Q: The target is a YCII-related domain-containing protein from Kribbella: MSTPPRPGMESLTLILLSRPDNPPDLPEAESDAIQEAHLAFLDQQRANGVMGAAGPFRDQDDQTLRGLCVYRVGIEEARQYAAQDPAVQAGILIAEPLTWWFREGEIQLG

The starting binder is a nanobody: DVQLVESGGGLVQPGGSLRLSCAASGRLSDNAVMGWFRQAPGKEREFIGAIFWLGGVAYYAVSEKGRFTISRDNSKNTLYLQMNSLRPEDTAVYYCAARQFPSLSGGTSSVDYWGQGTLVTVSS

A model of the two together, with the target as the first chain:
């Protein structure tokens, strides 16, 4: 259940992608394959219109934080999409959904 | 305990097709992954692809060029590898593998089960 934003505010759903404490120890070729499937999954979410942006973090102090996806749908629907991510299913990423409020008009997704 | 038995290998002409099966006995967890590897003579074992057992989503080695398709039949507890447009360089022993991740988050140890392999020979 998402809280509607206050007047003058908009919201988007963020999916924070992070590394689990004990990721599976996979062969390199399998890890590479999962990474490619993850990127294809993100491209599909962009093409379907449910996700407006995604990208990896850089220069963060906490290297367990891996990336961010920005969804145009509410938190429960975004959670369901994120659960289909091959990297999440393989246990190499954890997806945490967050409702993000910002001032109306400050963010324009492509 | 999971036991894996491959079948369907044999001799096939270049350009032909072959479907391998892998019957799993025992209980697969909801987070299980099953996959195919192969080992050509004198080469290291090579990952082909795998499938998430619960959702049925497959993923393939980056080098795979779309000639192979992985599927499964939950009712028969069976994994398949459909191989098309076979070439002599596809000659190898093909192995079925199952990996069960711990149900708790963060397990680095997975339980690996391997079949005994089935030989595929692609030759005129």
């Amino acid at each position: 259940m998402s809280t509607p934003p206050r007047p003058g505010m908009e919201s988007l759903t963020l999916i924070l992608l992070s590394r689990p404490d004990n990721p599976p120890d996979l062969p390199e070729a399998e890890s590479d394959a999962i990474q490619e499937a993850h990127l294809a999954f993100l491209d599909q979410q962009r093409a379907n219109g449910v996700m407006g942006a995604a990208g990896p973090f850089r220069d963060q102090d906490d290297q367990t934080l891996r990336g961010l996806c920005v969804y145009r749908v509410g938190i429960e629907e975004a959670r369901q999409y994120a659960a289909q991510d091959p990297a999440v299913q393989a246990g190499i990423l954890i997806a945490e959904p967050l409702t993000w409020w910002f001032r109306e008009g400050e963010i324009q997704l492509g | 305990d999971v036991q894996l038995v491959e079948s369907g290998g044999g001799l096939v002409q270049p350009g032909g097709s072959l479907r391998l099966s892998c019957a799993a006995s025992g209980r697969l967890s909801d987070n299980a992954v099953m996959g195919w590897f192969r080992q050509a003579p004198g080469k290291e074992r090579e990952f082909i692809g795998a499938i998430f057992w619960l959702g049925g989503v497959a993923y393939y080695a980056v080098s795979e060029k779309g000639r192979f398709t992985i599927s499964r039949d939950n009712s028969k507890n069976t994994l398949y590898l459909q191989m098309n447009s076979l070439r002599p360089e596809d000659t190898a022993v093909y192995y079925c593998a199952a990996r069960q991740f711990p149900s708790l988050s963060g397990g680095t140890s997975s339980v690996d089960y391997w079949g005994q392999g089935t030989l595929v020979t692609v030759s005129s």

How does it sit on the target?

A: The structures and binding outcomes here are all computed, not measured. Numbering runs sequentially along each chain, without an antibody scheme.

In the binder's CDR2, F52 rests against target P86, Q89 and A90, while Y59 meets target E30 and I34. In CDR3, R99 forms a salt bridge with target E30 and touches L26, and F101 lies against target P24. From the framework, F47 covers target A29 and E30, and V62 meets target D32.

Q: The first step is Y59→D, replacing the binder tyrosine that hydrogen-bonds to target E30 and lies against E30 and I34. Is this a worse binder than the start?

A: Yes, it is predicted to bind far worse. No reliable pose emerges. Aspartate lacks the ring and would bring a negative charge near target E30, and either could hurt.

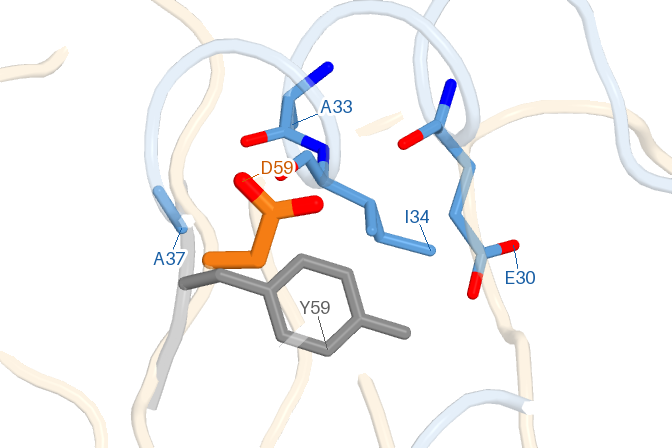
Y59→D on the earlier pose, with the old side chain gray, the new one orange, and target E30, A33, I34 and A37 blue. In every panel, a dashed line is a polar contact in that particular model; some don't hold up in repeat predictions, and the text doesn't count them.

Q: Binder G107, in CDR3, just grazes target N22. Is G107→S harmful or helpful?

A: Very harmful, apparently, in the prediction. The binder finds no convincing placement. Since serine is small, the loop may depend on backbone angles that glycine adopts most easily.

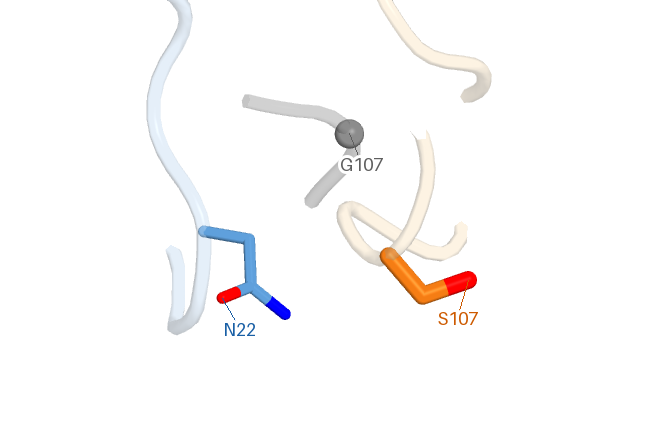
G107→S on the earlier pose, with target N22.

Q: Does G107→L, putting a hydrophobic side chain at that same spot by target N22, leave binding intact?

A: No, it severely impairs predicted binding. The pose is again uncertain, which suggests that serine's polarity is not the main problem.

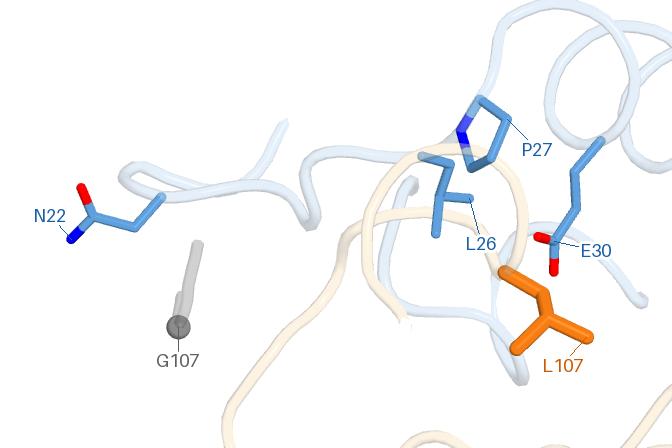
G107→L on the earlier pose, with target N22, L26, P27 and E30.

Q: Does G107→Y, swapping that glycine for an aromatic residue, leave binding unchanged?

A: No, computed binding goes down sharply, with no dependable pose. Small, aliphatic and aromatic replacements all fare badly, so the position probably needs glycine's flexibility or its lack of bulk.

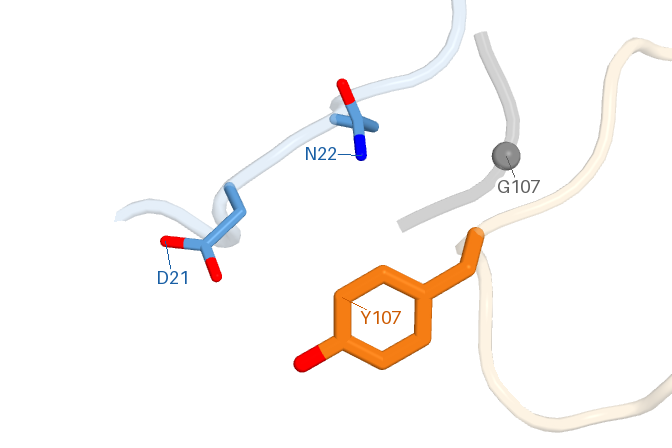
G107→Y on the earlier pose, with target D21 and N22.

Q: Binder V111, also in CDR3, has no consistent contact with the target. Is binding diminished in the V111→F variant?

A: No; predicted binding is greatly enhanced, and this becomes the best design so far. F111 only brushes target E30, but the pose shifts. Binder V57 now meets target P86 and Q89, and binder Y59 reaches target A33. Meanwhile, binder R99 and F101 leave target L26 and P24, respectively. The ring may act indirectly, by reshaping CDR3 so that CDR2 sits more snugly.

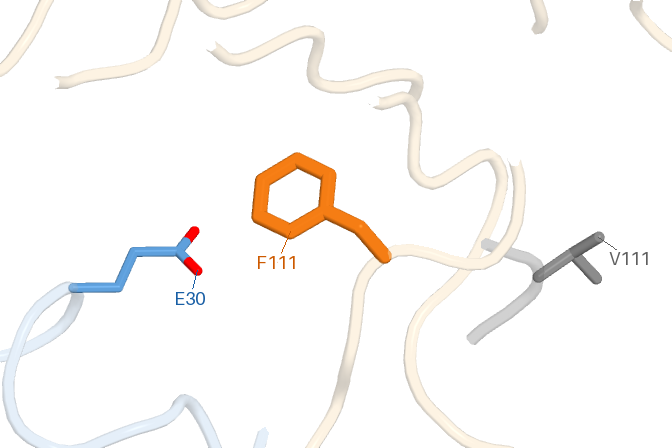
V111→F with target E30, the old binder laid onto the new pose.

Q: With F111 carried forward, binder F52 lies against target I34, P86, Q89 and A90. Is the binder worse after F52→N than the best design so far?

A: Yes, it is expected to bind far worse, and its placement becomes unclear. A small polar amide probably cannot cover this largely nonpolar patch as the ring does.

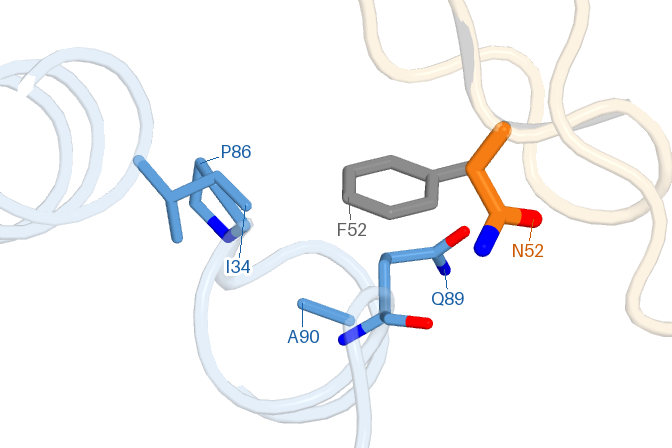
F52→N on the earlier pose, with target I34, P86, Q89 and A90.

Q: Binder G55, in CDR2, lightly touches target Q84 and Q89. Is G55→S harmful or helpful?

A: Helpful, apparently: predicted binding improves, and the best design so far is now V111→F + G55→S. The serine hydrogen-bonds to target Q89, a plausible source of the gain. CDR3 also adjusts. Binder G107 gains a backbone-to-backbone hydrogen bond with target D25, binder T108 comes off target P27, and the side chain of binder S109 loses its bond to the D25 backbone.

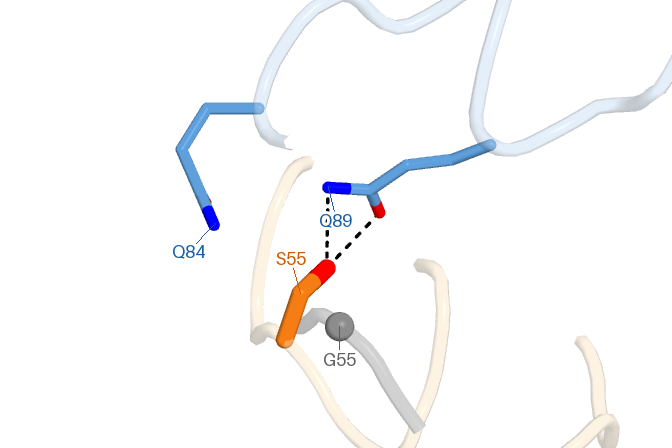
G55→S with target Q84 and Q89.

Q: In that design, binder R99 keeps its salt bridge with target E30. Does R99→S leave binding intact?

A: No, it badly impairs modelled binding, leaving no trustworthy pose. Serine is short and neutral, so losing the charge pair is the likely cause.

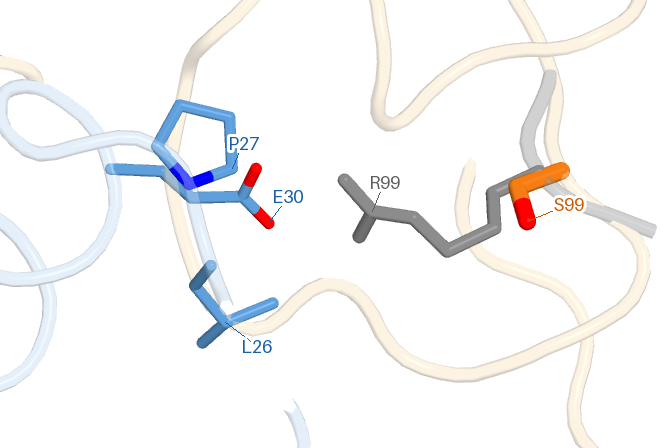
R99→S on the earlier pose, with target L26, P27 and E30.

Q: Binder V57, in CDR2, rests on target P86 and Q89. Does V57→H leave binding unchanged?

A: No, predicted binding goes down steeply. The new contacts cannot be read with confidence, but histidine may be too large or too polar for the place valine fills against the proline.

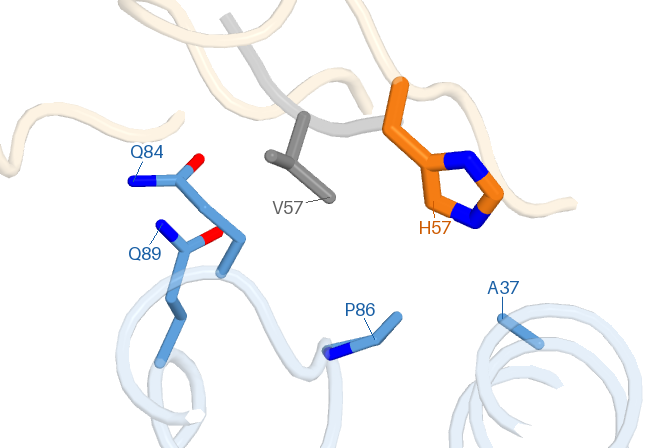
V57→H with target A37, Q84, P86 and Q89.

Q: Binder Y59 now lies along target E30, A33 and I34, still hydrogen-bonded to E30. Is binding diminished in the Y59→N variant?

A: Yes, greatly diminished in the prediction, with no settled pose. Asparagine is neutral, so charge repulsion cannot explain both this result and the aspartate one. More likely, both lack tyrosine's reach and broad contact with the helix.

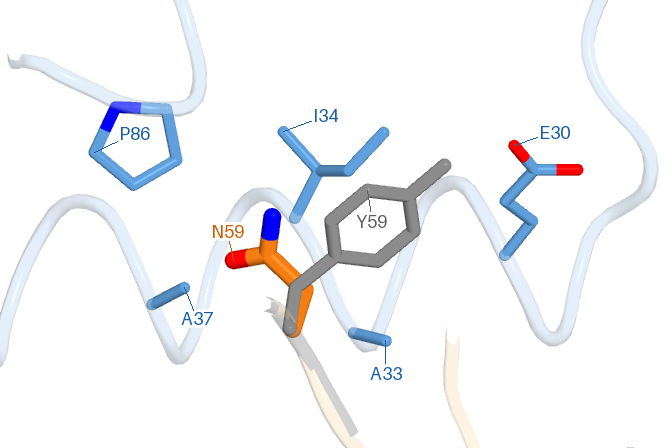
Y59→N on the earlier pose, with target E30, A33, I34, A37 and P86.

Q: Binder T108, in CDR3, makes only glancing contact with target D25. Is the binder worse after T108→R than the best design so far?

A: No, it is predicted to bind about the same, and T108 stays. Arginine also just skims target D25, so the opposite charges seem to form no useful pair.

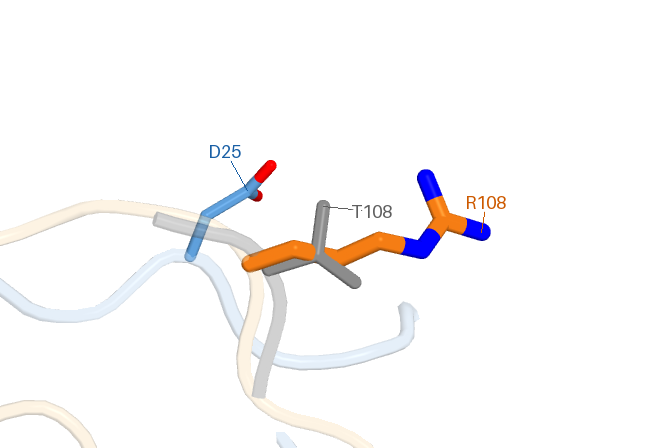
T108→R with target D25.

Q: Is T108→Y, at the same threonine beside target D25, harmful or helpful?

A: Neither, apparently: computed binding is similar, and the substitution is not kept. Tyrosine likewise only brushes D25, suggesting that this side chain lies at the edge of the interface with room to spare.

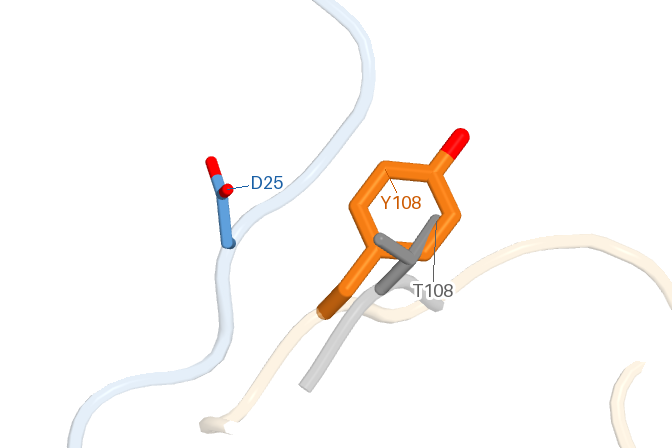
T108→Y with target D25.

Q: Binder G106, in CDR3, skims target N22, P23 and P24. Does G106→N leave binding intact?

A: No, it strongly impairs predicted binding, and no clear pose remains. As with its neighbor G107, glycine may allow a loop shape that a side chain disrupts, though asparagine is the only evidence here.

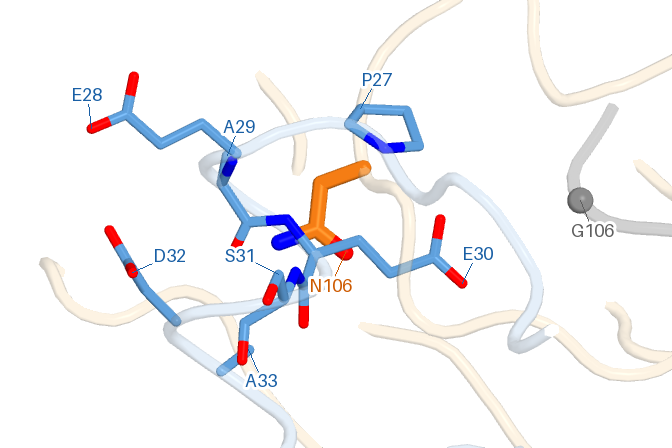
G106→N on the earlier pose, with target residues P27 through A33.

Q: Binder F52 currently covers target P86, Q89 and A90. Does F52→V leave binding unchanged?

A: No, modelled binding goes down a long way. Valine holds on to target Q89 alone, and binder G107 and S109 lose their backbone hydrogen bonds to target D25. Taken with the asparagine result, this suggests that the ring's size and shape matter, beyond being hydrophobic.

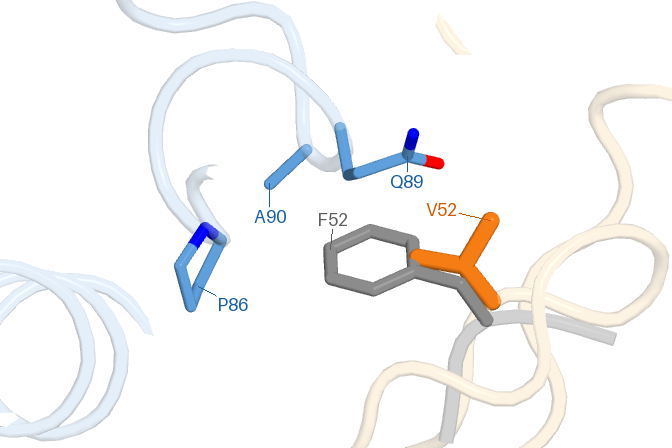
F52→V with target P86, Q89 and A90.

Q: Binder L104, in CDR3, makes no lasting contact with the target. Is binding diminished in the L104→N variant?

A: No, predicted binding is undiminished, but about level, so L104 stays. Asparagine has no regular partner either. Binder T108 gains a hydrogen bond to target D25 and contact with P27, while binder G107 loses its bond to D25. Those changes may offset each other or simply matter little.

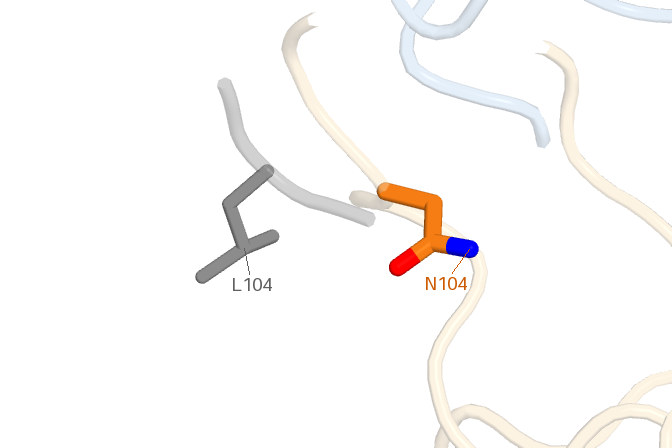
L104→N with the old binder laid onto the new pose and no target residue near enough to draw.

Q: R99→L replaces the binder arginine paired with target E30. Is this a worse binder than the best design so far?

A: Yes, it is predicted to bind far worse. Leucine makes no stable target contact, and binder Y59 loses both its hydrogen bond and its packing with target E30. Since neither serine nor leucine serves, the salt bridge probably matters, perhaps also by holding E30 in place for the tyrosine.

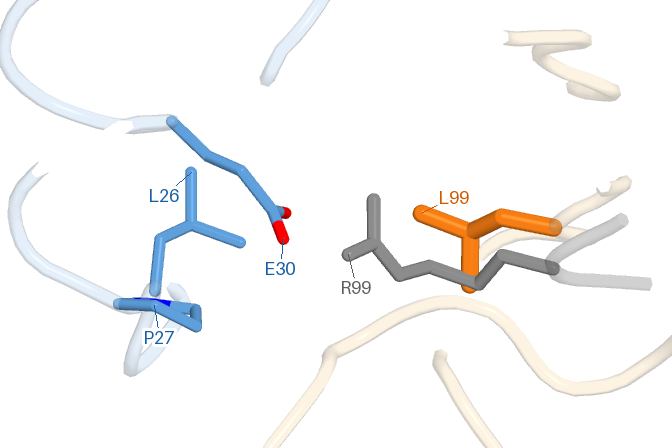
R99→L with target L26, P27 and E30.

Q: Which design ranks best overall?

A: V111→F + G55→S, which has a confidently modelled interface and is predicted to bind far better than the start.

Its sequence is: DVQLVESGGGLVQPGGSLRLSCAASGRLSDNAVMGWFRQAPGKEREFIGAIFWLSGVAYYAVSEKGRFTISRDNSKNTLYLQMNSLRPEDTAVYYCAARQFPSLSGGTSSFDYWGQGTLVTVSS

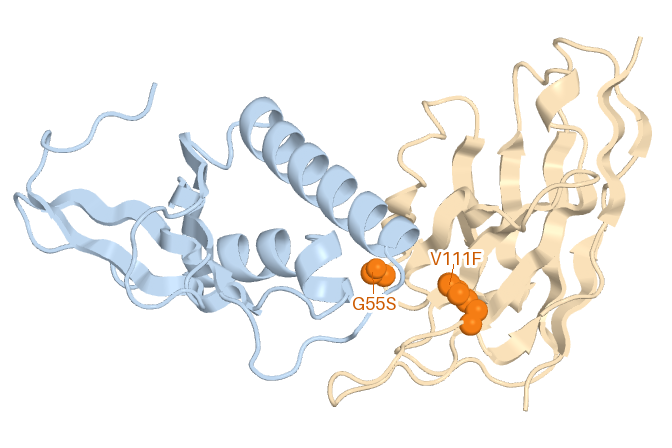
The whole final complex, with the target pale blue, the binder pale orange, and binder S55 and F111 as orange spheres.

Q: What does this target want from a binder?

A: The predictions favor a hold on two patches. At the target helix carrying E30, they favor a long, positive arginine at binder position 99 and a tyrosine at 59 that hydrogen-bonds to E30 while covering A33 and I34. Framework F47 and V62 also touch this helix, though no substitution tests them.

At target P86, Q89 and A90, they favor an aromatic ring at binder position 52, a compact nonpolar valine at 57, and a serine at 55 to bond with Q89. In CDR3, whose backbone pairs with target D25, they favor glycines at 106 and 107, and phenylalanine at 111 despite its slight direct contact.

Binder positions 104 and 108 tolerate the replacements tried, without gain. The predictions argue against shrinking the rings at 52 and 59, removing the charge at 99, placing histidine at 57, or adding side chains at 106 and 107.